# Tuning a nanobody against a Bacillaceae cytoplasmic protein

The target is a cytoplasmic protein from Bacillaceae, possibly a single domain of it. Its binding site combines a helical face with neighboring β-strands.

Target sequence: MRFPKDEDGQTLELLYKNGVDFNKKHQLDFFIVLENEKDAFELGRELEERNFMFTIEEDPETKEWVCCVTKEMYLDYDEIVSFQKELNKLSKPFNGYCDGWGTLVE

Starting nanobody: QLQLVESGGGLVQAGGSMRLSCAASGTSTITYAGWHRQAPGKQRELVARILNDVAIYDDSVKGRFTISRDNTKNTVYLQMNSLKVEDTAVYYCAADKGVWATSSSSRWAYWGQGTQVTVSS

Predicted starting complex, target first:
Amino acid sequence: MRFPKDEDGQTLELLYKNGVDFNKKHQLDFFIVLENEKDAFELGRELEERNFMFTIEEDPETKEWVCCVTKEMYLDYDEIVSFQKELNKLSKPFNGYCDGWGTLVE
Amino acid sequence: QLQLVESGGGLVQAGGSMRLSCAASGTSTITYAGWHRQAPGKQRELVARILNDVAIYDDSVKGRFTISRDNTKNTVYLQMNSLKVEDTAVYYCAADKGVWATSSSSRWAYWGQGTQVTVSS
């Protein structure tokens, strides 16, 4: 299996070479960074209306607000890129942006 | 909990070699780890990361640096060869239970205190 050389593709390559099963869904976390509490909770209302699973926290070190959206999906490059684009679109009205994704490995 | 302690930094002449160690204490085994560096006035950058035995490198260090781990010692290493003055930085070890596709260093759950590497010409 060949992966693109961007950050998403390299992370998928790392998971693949470690024997992660790409034929089943995994719980993926997507991170959205927001500037303040009000923007984060306004985004949260949009996410709730769309039945997303998410949490909202203030990072104690950076003081940035982080919304973590969790979705069960395949480790598929196009699906991951597409979902990040969807999250960016949802976040833009609240001055937010998707800062990446990941998954637990055990 | 996981505590990380870096060692092995110091002064080295350009073209030389140095090996950094990142020892983990606690009951957890390091599965996913990365070495970051921060030069004066610059942002912290990831130079190498490893998941189990599979490593990925930043282009600036590819072919010169090797990240590895010793599961029996719960330790991650960074072997640095052909060192350049521009490699001068504080080097930080980081670890996490998850693998993240992000350039942000804030996503790593555990960090060491850093060890200074100075490369003189």

The nanobody's CDR2, with Y32 of CDR1, faces the target's helical stretch from E7 to N18. CDR3 runs along target D99 to V105, pairing backbone to backbone, and reaches target F31. Numbering is sequential along each chain and follows no antibody scheme. Every mutation is in the nanobody, and each design is compared with the baseline, the best design so far.

All structures and binding outcomes here are computed, and none comes from an experiment.

## CDR3 along the strand, CDR2 across the helix

The first design, W100Q/T102S, is predicted to strengthen binding. In CDR3, the bulky W100 lies against target F31, G102 and T103, whereas glutamine only grazes the surface. S102 keeps threonine's hydrogen bond to the backbone of target D99, while binder K97 loses its backbone bond to target V105. These thinner contacts do not explain the gain. Both mutations enter the baseline.

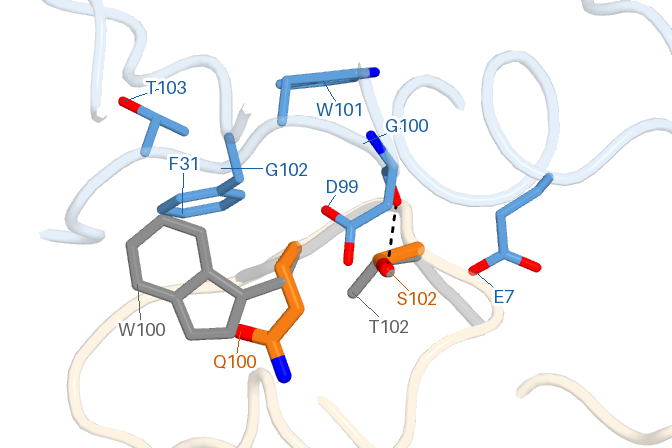
W100Q/T102S near target F31, D99, G102 and T103, with old side chains in gray, new ones in orange and target residues in blue. Each close-up shows one of several predicted models, with close polar atoms joined by dashes; the text follows the consensus of the predictions, so the two can differ.

With R49D/A101N, computed binding goes down sharply. R49 in CDR2 forms a salt bridge with target E7 and a hydrogen bond with target T11, and the short, negative aspartate makes neither. In CDR3, N101 trades alanine's packing for hydrogen bonds to target D8 and T11, while binder R107 loses its salt bridge to target D99. The new bonds apparently cannot cover the losses.

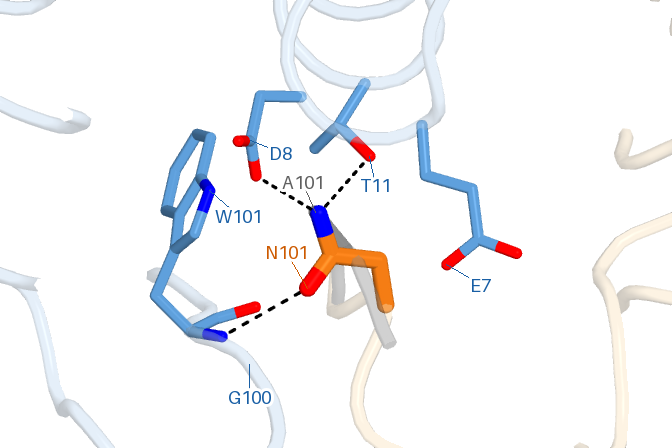
A101N beside target E7, D8, T11 and W101.

Q100P/S102T decreases predicted affinity. Proline touches the target as lightly as glutamine does, and the restored threonine adds hydrogen bonds to target E7 and D99, but binder A101 stops packing against target E7. Proline's rigid backbone may suit this loop poorly, although its effect cannot be separated from threonine's.

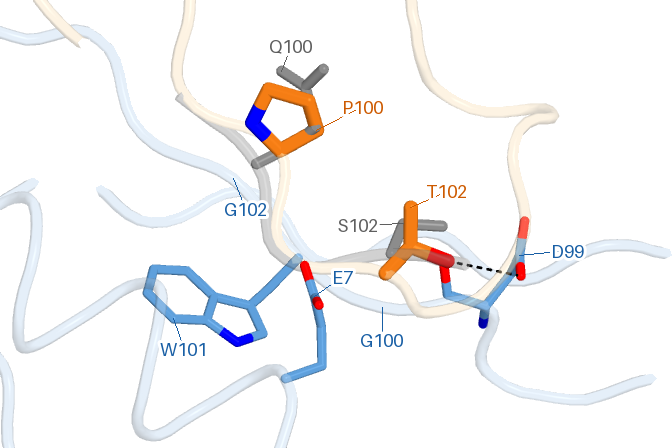
Q100P/S102T with target E7, D99, W101 and G102.

V54D is predicted to be harmless, leaving binding about the same. V54 in CDR2 rests on target L14, K17 and N18; aspartate stays against the lysine and hydrogen-bonds to the asparagine. That polar contact may offset what is lost, including the packing of binder Y32 on target L14. The baseline keeps valine.

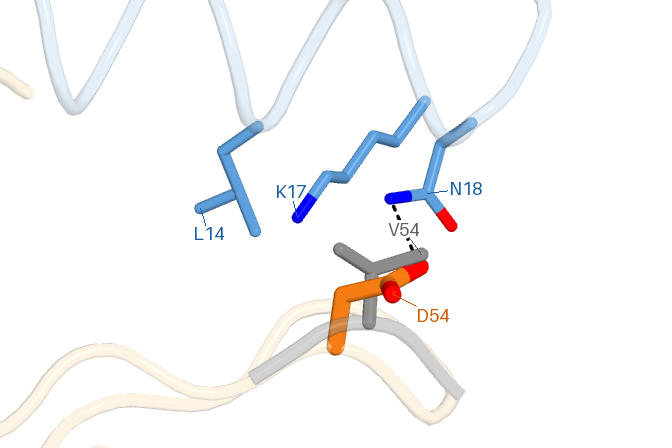
V54D facing target L14, K17 and N18.

Predicted binding is much weaker for R49N/S102D. Asparagine gives up arginine's bonds to target E7 and T11, and aspartate gives up serine's bond to the backbone of target D99. Removing a positive charge and adding a negative one probably both sit badly with this acidic patch.

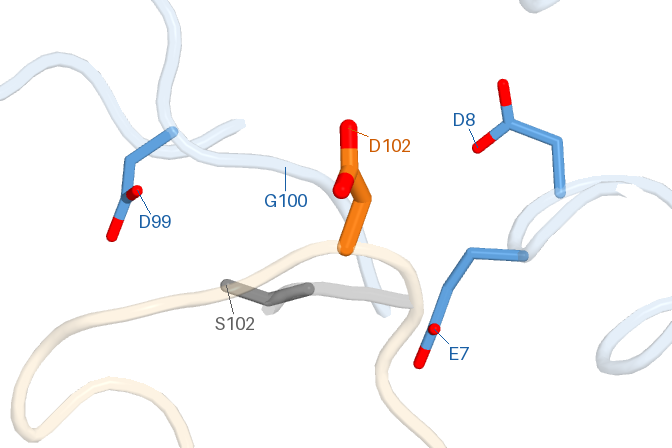
S102D among target E7, D8, D99 and G100.

V54L/S103Y is predicted to be harmful. Leucine still meets target K17 and N18 but no longer packs against target L14. In CDR3, S103 only brushes target D99, whereas tyrosine reaches target D8 with a hydrogen bond. Either larger side chain could be the poorer fit.

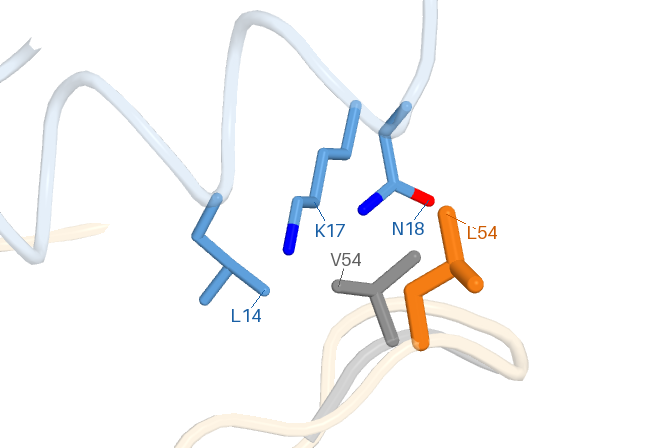
V54L alongside target L14, K17 and N18.

## CDR1 and the acidic patches

The single mutation Y32I greatly decreases predicted affinity. The CDR1 tyrosine leans on target L14, which isoleucine scarcely reaches. Binder R49 and A101 also lose their hold on target E7, though a salt bridge appears between binder D59 and target K5. Since V54D loses the tyrosine's contact at no net cost, the ring may matter more for positioning its neighbors than for its own packing.

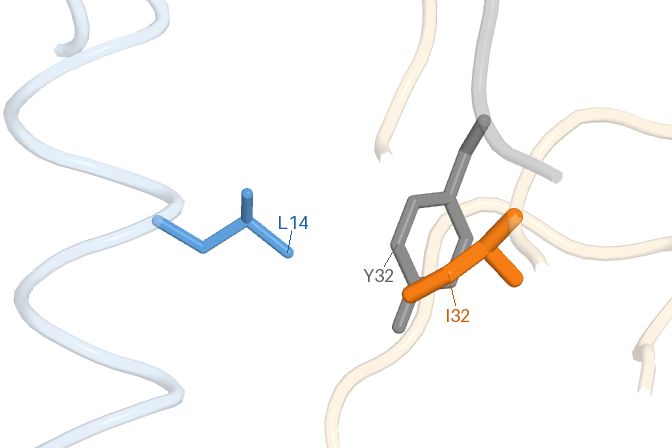
Y32I next to target L14.

R49N/S104R is predicted to weaken binding severely. N49 again lacks the bonds to target E7 and T11. In CDR3, R104 turns serine's glancing contact with target D99 into a salt bridge, but binder R107 loses its own bridge to that residue. The new arginine seems merely to take over an existing interaction.

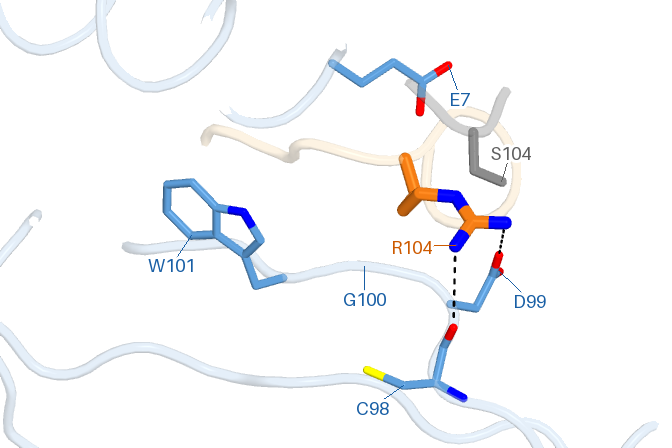
S104R near target E7, D99 and W101, with the old binder laid onto the new pose.

With R107H, computed binding goes up. Both side chains at this CDR3 position pack against target F31, but histidine replaces the salt bridge to target D99 with a hydrogen bond and close packing. A compact polar ring may fit well between an aromatic residue and an acid. H107 joins the baseline.

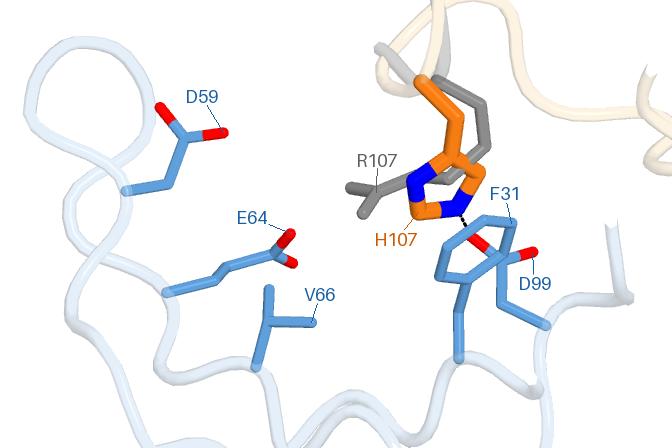
R107H with target F31, E64, V66 and D99.

## The nonpolar patch between helix and strand

L51H is predicted to be very harmful. L51 in CDR2 nestles among target L14, N18 and V105, and its backbone hydrogen-bonds to that asparagine. The variant yields no reliable pose, so histidine's contacts are unknown. A polar ring is plausibly a poor substitute in this largely nonpolar spot.

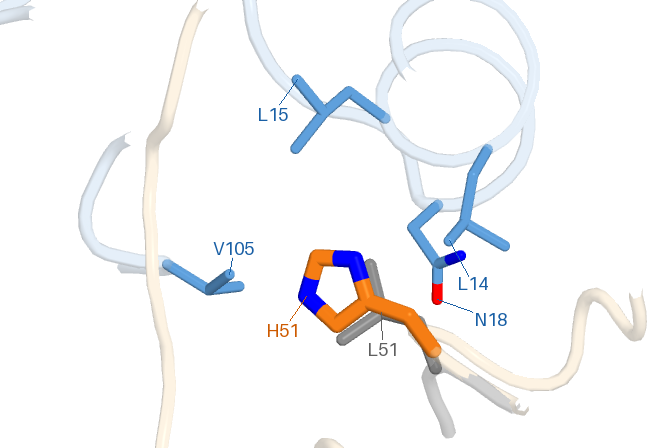
L51H laid onto the earlier design's pose, near target L14, L15, N18 and V105.

Predicted binding is weaker with V54I/S104R. Isoleucine keeps valine's packing on target L14 and K17 and adds target N18. Where serine has little contact, R104 forms salt bridges with target E64 and D99 and a hydrogen bond with target Y97. The interface looks richer, so the contacts do not account for the result.

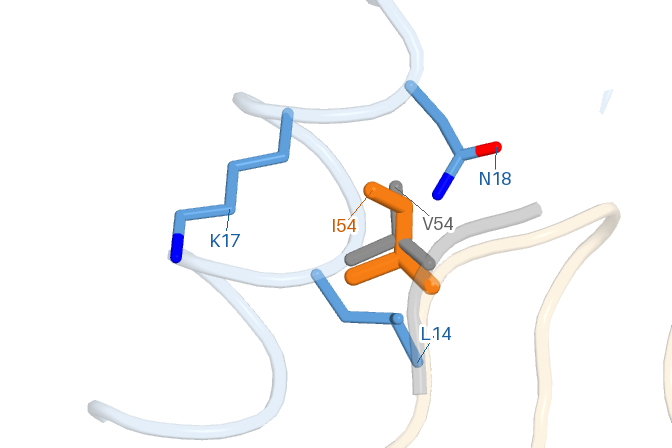
V54I against target L14, K17 and N18.

G98E/S103N increases predicted affinity. G98 in CDR3 only skims the strand, while glutamate packs against target D29, T103 and L104, despite sharing the aspartate's charge. N103 lightly touches target E7, where serine has no steady partner. Binder K97 regains its backbone bond to target V105, and binder V99 gains packing there while losing it at target T11. A closer fit along the strand may outweigh the repulsion, though neither mutation is tested alone. Both are carried forward.

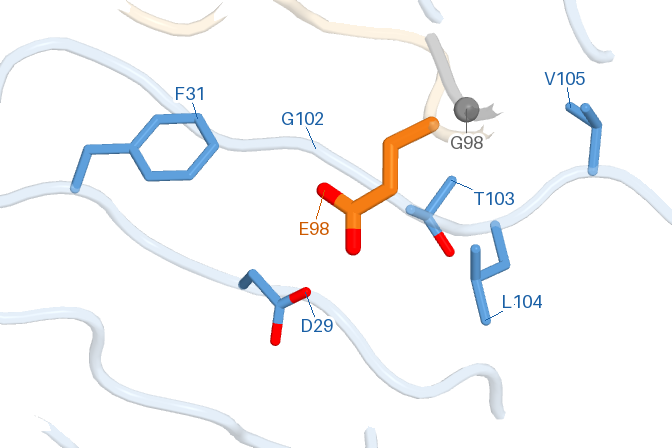
G98E beside target D29, T103, L104 and V105.

Computed binding drops steeply for V99S/A101V. In the baseline, V99 packs against target L15 and V105 and pairs with the backbone of target T103, while A101 pairs with target W101. In the variant the pose shifts: V101 takes over the contacts of V99, and binder R49 loses its salt bridge. The loop seems to slide out of register to keep a valine on the nonpolar patch.

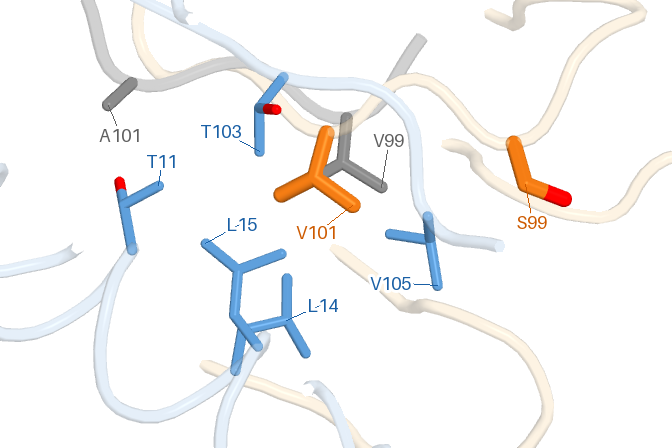
V99S/A101V near target L15, T103 and V105, with the old binder laid onto the new pose.

## Around target E7 and D99

R49H/H107M is predicted to weaken binding. H49 lies against target T11 and L14 but lacks arginine's salt bridge and hydrogen bond. M107 packs on target F31, V66 and D99, without histidine's hydrogen bond to the acid. At both positions polar bonds give way to packing, apparently a poor trade overall.

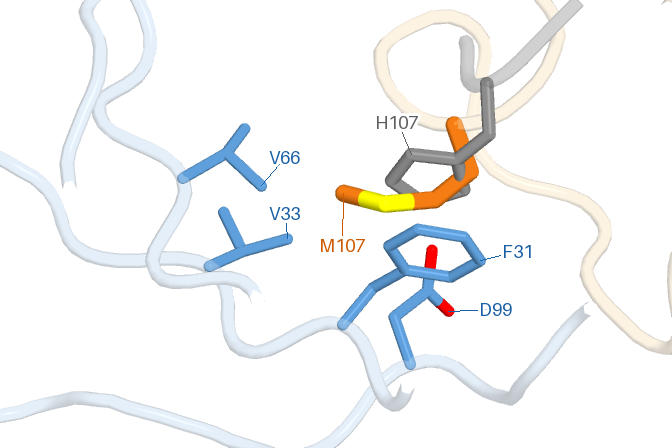
H107M among target F31, V33, V66 and D99.

Predicted affinity decreases with A101G/S104L. Glycine preserves the backbone pairing with target W101 but has no methyl group to pack against target E7 and T11. Leucine cannot make serine's hydrogen bond to target D99 and settles on target E7, which loses its salt bridge to binder R49. Either mutation could be unsettling this polar network.

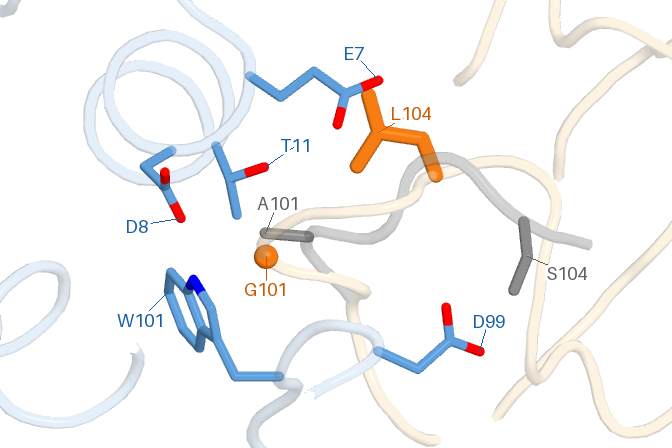
A101G/S104L with target E7, T11, D99 and W101.

For R49Q/K97F, predicted binding is far weaker. Glutamine rests on target L14 instead of bonding to target E7 and T11. In CDR3, F97 only grazes target L104, and the backbone bond to target V105 disappears. The loss resembles that of other designs lacking R49, though phenylalanine may contribute.

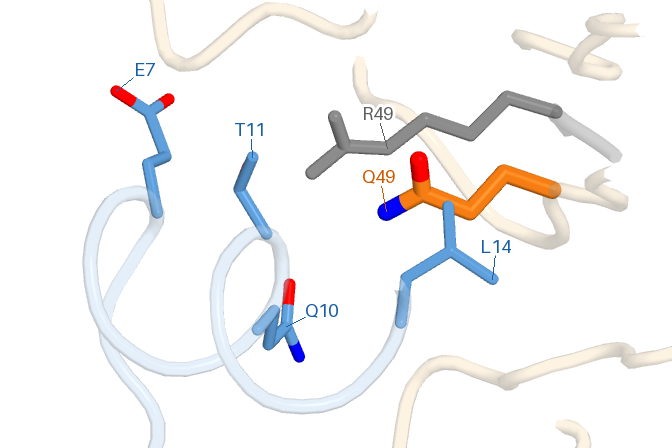
R49Q facing target E7, Q10, T11 and L14.

L51R/S104Y sends computed binding far down. The pose shifts, and R51 leaves leucine's nonpolar site to pair with target E7. Binder R49 loses its bonds to target E7 and T11, and binder N52 its bond to target N18. Y104 stays with target D99 through packing and a backbone hydrogen bond. As with L51H, a polar residue in leucine's place is a likely cause.

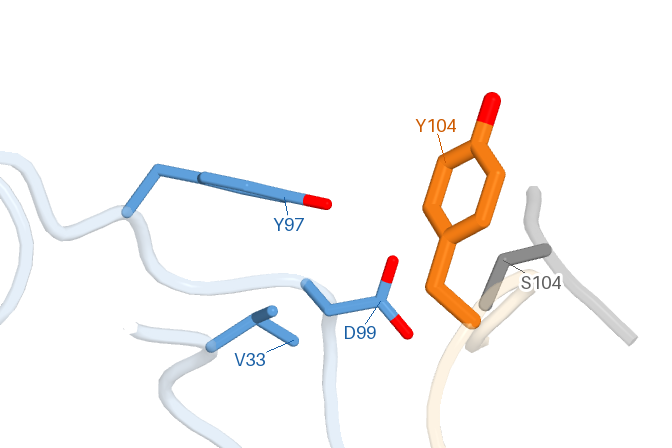
S104Y near target V33, Y97 and D99, with the old binder laid onto the new pose.

N103E/S104G is predicted to be harmful. Glutamate, like asparagine, makes only faint contact, but it brings a negative charge near target E7 and D99. Glycine removes serine's hydrogen bond to target D99. Repulsion, the missing bond or a looser loop could each play a part.

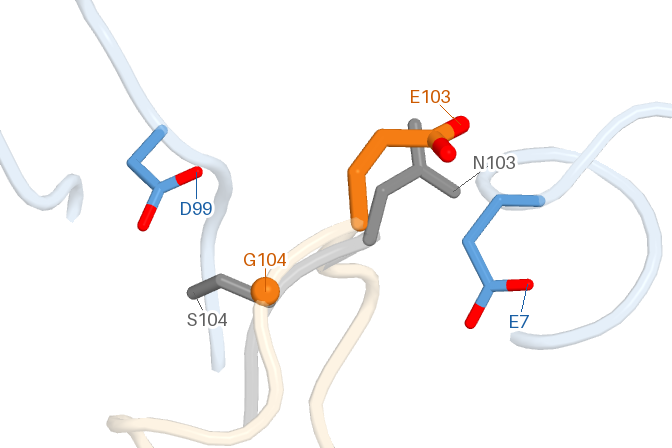
N103E/S104G beside target E7 and D99.

## The interface as a whole

The best design overall carries G98E/W100Q/T102S/S103N/R107H, all in CDR3. Its predicted binding is much stronger than that of the starting nanobody, and its interface is modelled with confidence.

Final nanobody: QLQLVESGGGLVQAGGSMRLSCAASGTSTITYAGWHRQAPGKQRELVARILNDVAIYDDSVKGRFTISRDNTKNTVYLQMNSLKVEDTAVYYCAADKEVQASNSSSHWAYWGQGTQVTVSS

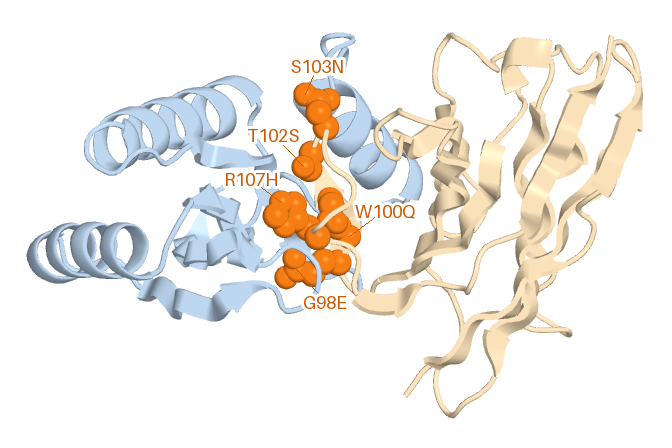
The whole final complex, with the target in pale blue, the binder in pale orange and side chains that differ from the start as orange spheres.

On the helical face, the predictions favor arginine at binder position 49, paired with target E7 and T11. Every design that replaces it fares worse, although each carries a second mutation. Single mutations support keeping the nonpolar L51 and the aromatic Y32. Binder N52, V54 and I56 complete this face; position 54 tolerates aspartate, while designs with larger aliphatic residues there fall behind.

Along the strand, the predictions favor backbone pairing through binder K97, V99 and A101, with valine on the nonpolar patch and a small alanine beside target E7 and T11. E98 with N103, and Q100 with S102, are favored as pairs. Around target D99, the preferred binder residues are compact hydrogen-bonding ones: S102, S104 and H107, whose ring also meets target F31.

The predictions argue against polar or charged residues at binder position 51, extra acids near target E7 and D99, and changes that shift the CDR3 register. They also favor keeping the R49 salt bridge over gaining new contacts at its expense.